The target was a DUF433 domain-containing protein.

Target sequence: MARRSCYAEAVEETMTDQSLLERITAQAEIMDGKPVVRGTRLTVPFLLGLLAHGATVDEILEEYEGLTREDIQACLLFASRSLEQTSFLPSVREAI

Starting nanobody, numbered sequentially along its chain: QVQLQESGGGLVQAGGSLRLSCAASGSISRILTMGWYRQAPGKLRELVAAIPSHGNPNYADSVKGRFTISRDNAKNTVYLQMNSLKAEDTAVYYCNAVVPEDGELTRYWGQGTQVTVSS

All structures and binding outcomes described here were predicted by computation, and none was measured in an assay.

The first mutant carried L105G in CDR3, and its predicted affinity fell far below that of the starting design. The leucine had rested against F46 and G49 on a target helix, whereas the mutant could not be placed reliably on the target. Glycine probably left this nonpolar patch uncovered and may also have loosened the loop.

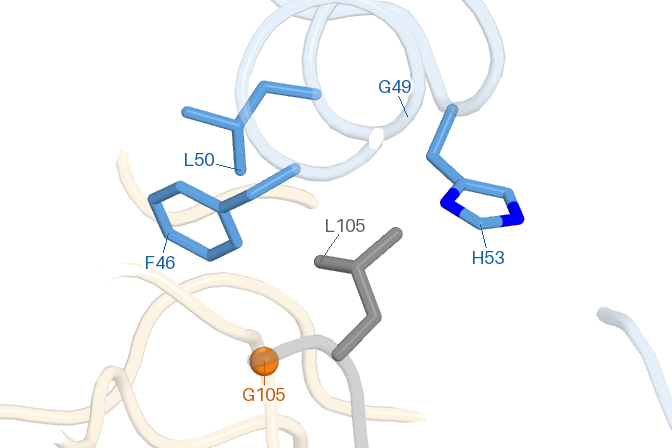
L105G is shown with the old side chain in gray, the new residue in orange and target F46, G49, L50 and H53 in blue. In every panel, a dashed line is a polar contact in that particular model; the text counts only contacts that most of the models share.

With H54T in CDR2, predicted affinity decreased. The histidine had lain against target G54, T56 and E59 and formed a hydrogen bond with E59. No dependable model of the new complex emerged, but threonine may have been too short to span the same residues.

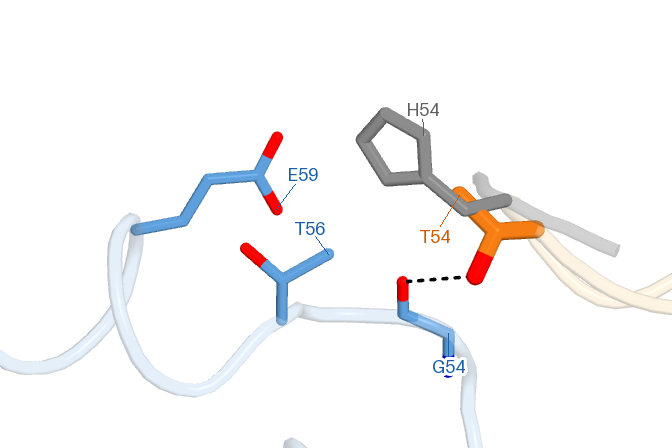
H54T is shown beside target G54, T56 and E59.

The CDR3 substitution E104D lowered predicted affinity. The glutamate had only grazed target K34 and F46, and aspartate retained its charge on a shorter side chain, yet the binding mode became uncertain. Such marginal contacts did not explain the loss.

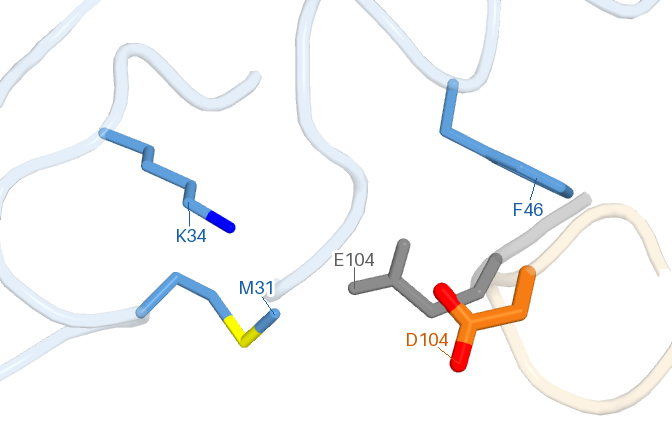
E104D is shown with target M31, K34 and F46.

At the same position, E104T brought a steep fall in predicted affinity. Again the complex was poorly defined, and the glutamate's faint contacts offered little explanation. Threonine removed the charge and added a branch next to the backbone, either of which might have disturbed the loop.

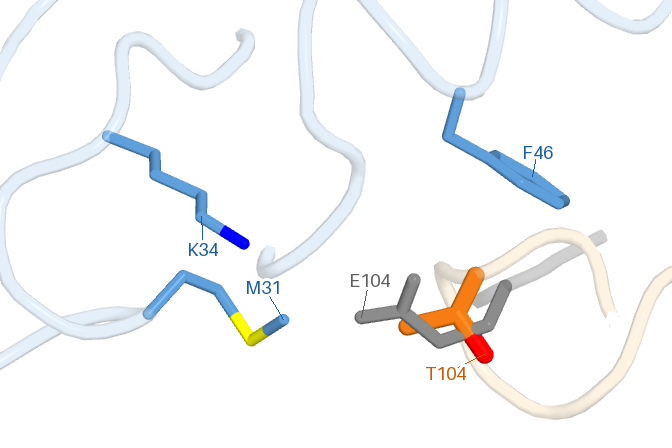
E104T is shown near target M31, K34 and F46.

For the L105Y mutant, predicted affinity was far lower than for the starting design. No convincing arrangement replaced the leucine's fit against target F46 and G49. One possible cause was the tyrosine hydroxyl, which is costly to bury against a nonpolar surface without a hydrogen-bonding partner.

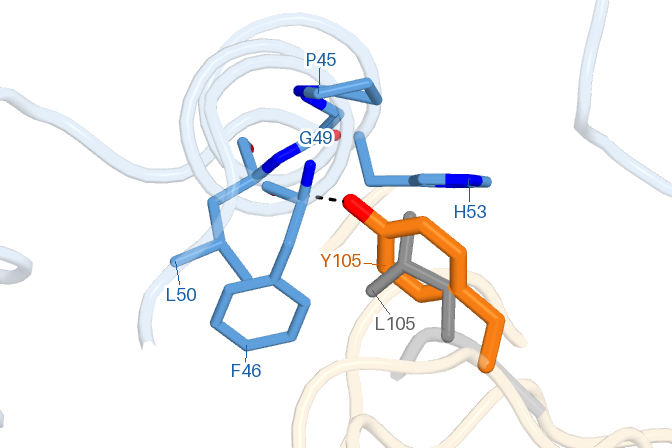
L105Y is shown with target P45, F46, G49, L50 and H53.

Predicted affinity decreased with E104Y. In place of the glutamate's glancing approach to target K34 and F46, the tyrosine leaned on target M31 and R93. Elsewhere, binder H54 gained a hydrogen bond to the backbone of target G54 but lost its packing against E59. The new contacts evidently did not compensate for what was given up.

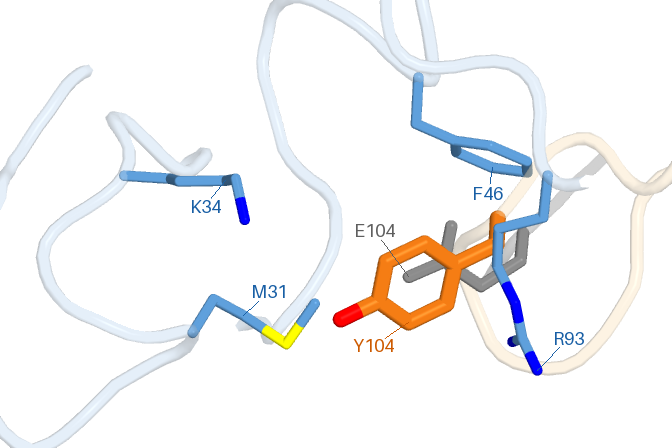
E104Y is shown among target M31, K34, F46 and R93.

The next mutant combined L32I in CDR1 with S53T in CDR2, and predicted affinity fell sharply. Binder L32 had sat against target L50 and H53, while binder S53 had hydrogen-bonded to the backbone of target H53 and G54. The mutant had no well-defined position on the target. Both new residues branch close to the backbone and may have crowded this region, but their effects could not be separated.

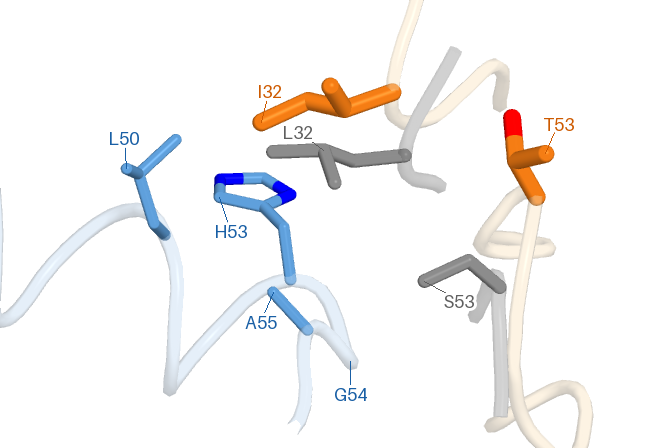
L32I and S53T are shown with target L50, H53, G54 and A55.

When R30M in CDR1 was paired with G103V in CDR3, predicted affinity rose. The arginine's salt bridges to target E59 and E63 gave way to methionine packing against E63. Valine reached target M31 and R41, where glycine had merely brushed F46. Binder D102 also gained a salt bridge to target R41 and binder L32 a contact with target A55, while binder H54 stopped packing against E59. Better CDR3 contacts may have outweighed the lost salt bridges, although neither substitution was tested alone. This mutant replaced the starting nanobody as the best design so far.

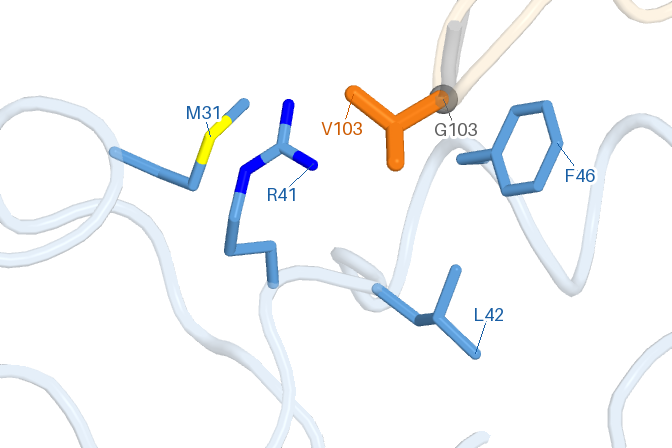
G103V is shown with target M31, R41, L42 and F46.

On that background, V98D and P100N together in CDR3 caused a large decrease in predicted affinity. The valine had contacted target H53, and the proline target F46 and L50. No reliable complex was obtained with the polar replacements. They probably suited this largely hydrophobic surface poorly, and losing proline may have made the loop more flexible, but neither could be singled out.

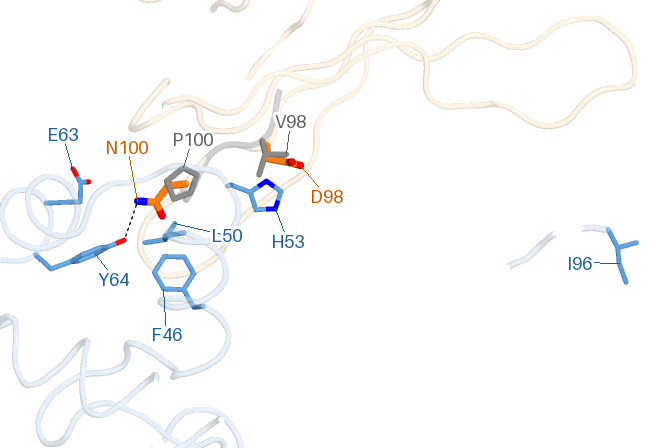
V98D and P100N are shown with target F46, L50, H53, E63, Y64 and I96.

Predicted affinity was much lower after the CDR1 substitution T33R. The threonine had both touched target H53 and hydrogen-bonded to it. With arginine, the nanobody's placement was unresolved, suggesting that a long, charged side chain could not fit where a small polar one had.

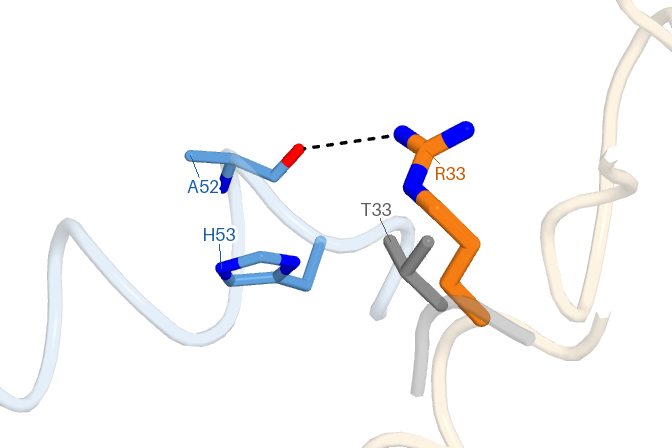
T33R is shown beside target A52 and H53.

The H54D mutant had lower predicted affinity than the best design so far. Aspartate kept the contact with target G54 but lost the histidine's contact with T56 and its hydrogen bond to E59, and binder L32 drew away from target A55. As with threonine, short reach was a plausible cause, here perhaps compounded by repulsion from the target's E59.

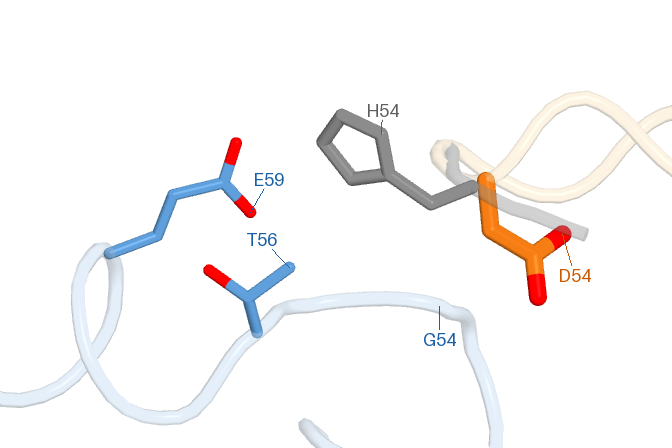
H54D is shown with target G54, T56 and E59.

With L105F, predicted affinity increased. Phenylalanine preserved the leucine's contacts with target F46 and G49 and extended them to L50 and H53. Binder V103 shifted from target R41 to L42, and binder L32 lost touch with target A55. The ring appeared to cover the helix more fully, which pointed to the hydroxyl as tyrosine's drawback, though that mutant had a different background. L105F was carried forward with R30M and G103V.

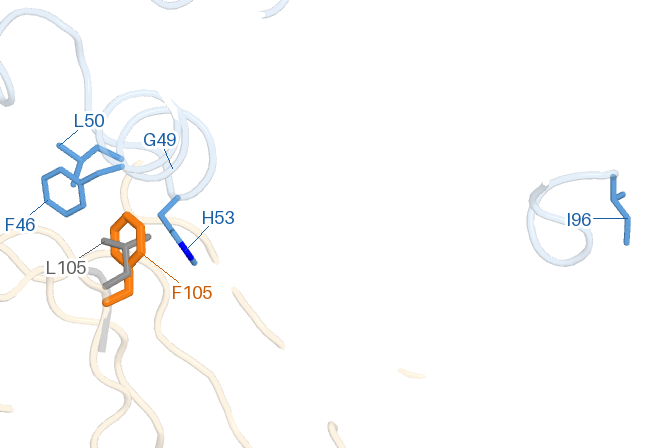
L105F is shown with target F46, G49, L50, H53 and I96.

Introducing L32E into this design made predicted affinity fall steeply. The leucine had covered target L50 and H53, and without it no clear binding mode was found. Glutamate probably put a charge where the target called for a hydrocarbon surface.

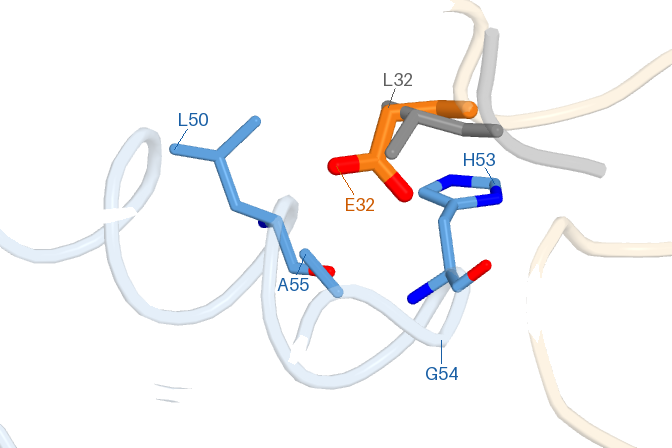
L32E is shown near target L50, H53, G54 and A55.

The CDR1 substitution S29R left predicted affinity essentially unchanged. Serine had hydrogen-bonded to target E63, and arginine lay against the same residue and formed a salt bridge with it. The cost of ordering and partly desolvating a long side chain may have cancelled the gain, and the serine was retained.

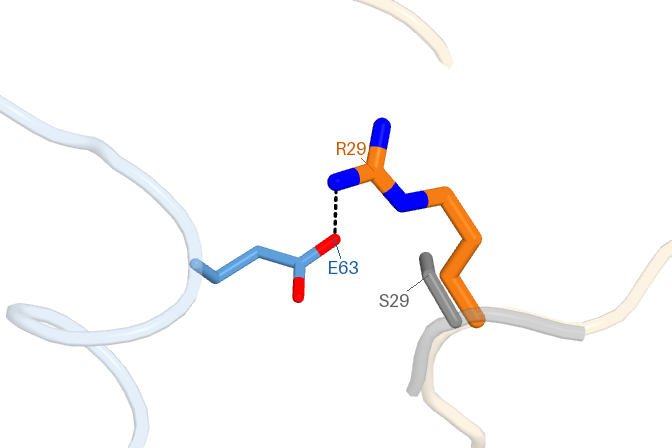
S29R is shown beside target E63.

For L32V, predicted affinity was far lower than for the best design so far. Valine was still nonpolar, but the complex could no longer be modelled with confidence, and the shorter side chain may have failed to reach target L50 and H53. Together with L32E and the double mutant containing L32I, this suggested that the site needed leucine's shape as well as its hydrophobicity.

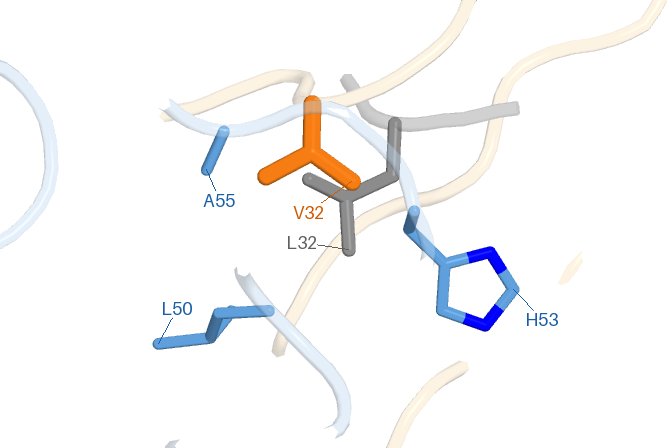
L32V is shown with target L50, H53 and A55.

Predicted affinity rose with S53L in CDR2. The main-chain hydrogen bond between this residue and target H53 survived, while the serine's other hydrogen bonds, to the backbone of target H53, G54 and A55, were exchanged for leucine packing against G54 and A55. Covering these small residues was apparently worth more than polar bonds that water could also supply. The substitution was kept.

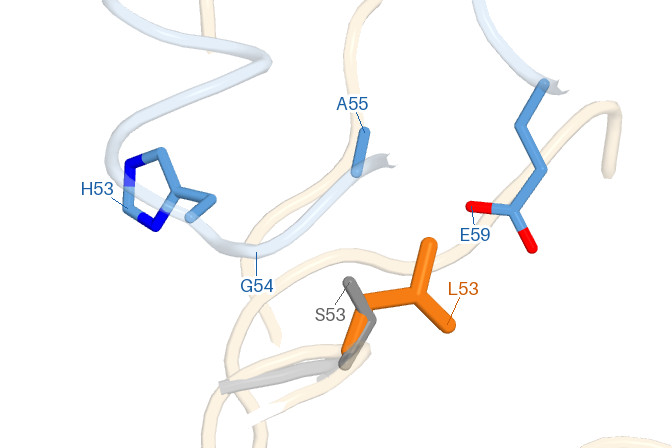
S53L is shown with target H53, G54, A55 and E59.

The best design overall carried R30M, S53L, G103V and L105F. Its interface was modelled with confidence, and its predicted affinity was far higher than that of the starting nanobody.

Final sequence: QVQLQESGGGLVQAGGSLRLSCAASGSISMILTMGWYRQAPGKLRELVAAIPLHGNPNYADSVKGRFTISRDNAKNTVYLQMNSLKAEDTAVYYCNAVVPEDVEFTRYWGQGTQVTVSS

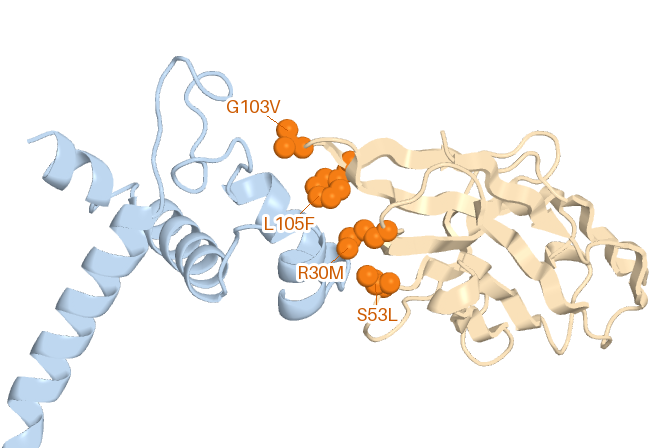
The final complex is shown with the target in pale blue, the nanobody in pale orange and the side chains of R30M, S53L, G103V and L105F as orange spheres.

Taken together, the predictions favored a binder that covered target F46, G49, L50 and H53 with closely fitting nonpolar side chains: leucine at 32, valine at 98, proline at 100 and phenylalanine at 105, with a small polar threonine at 33 bonding to H53. Along the adjoining target loop, they favored main-chain hydrogen bonds from CDR2, leucine at 53 over target G54 and A55, and histidine at 54 reaching target T56 and E59. At the margins, binder M30 and V103 were favored as a pair, accompanied by a salt bridge from binder D102 to target R41. Binder position 29 accepted either serine or arginine, while glutamate was preferred at 104 for reasons the contacts did not reveal.

The predictions argued against charged or polar groups on the hydrophobic patch, glycine or tyrosine at binder position 105, arginine at 33, and short side chains at 54. Even a conservative change could be costly, as valine at 32 showed, and an added salt bridge did not by itself raise predicted affinity.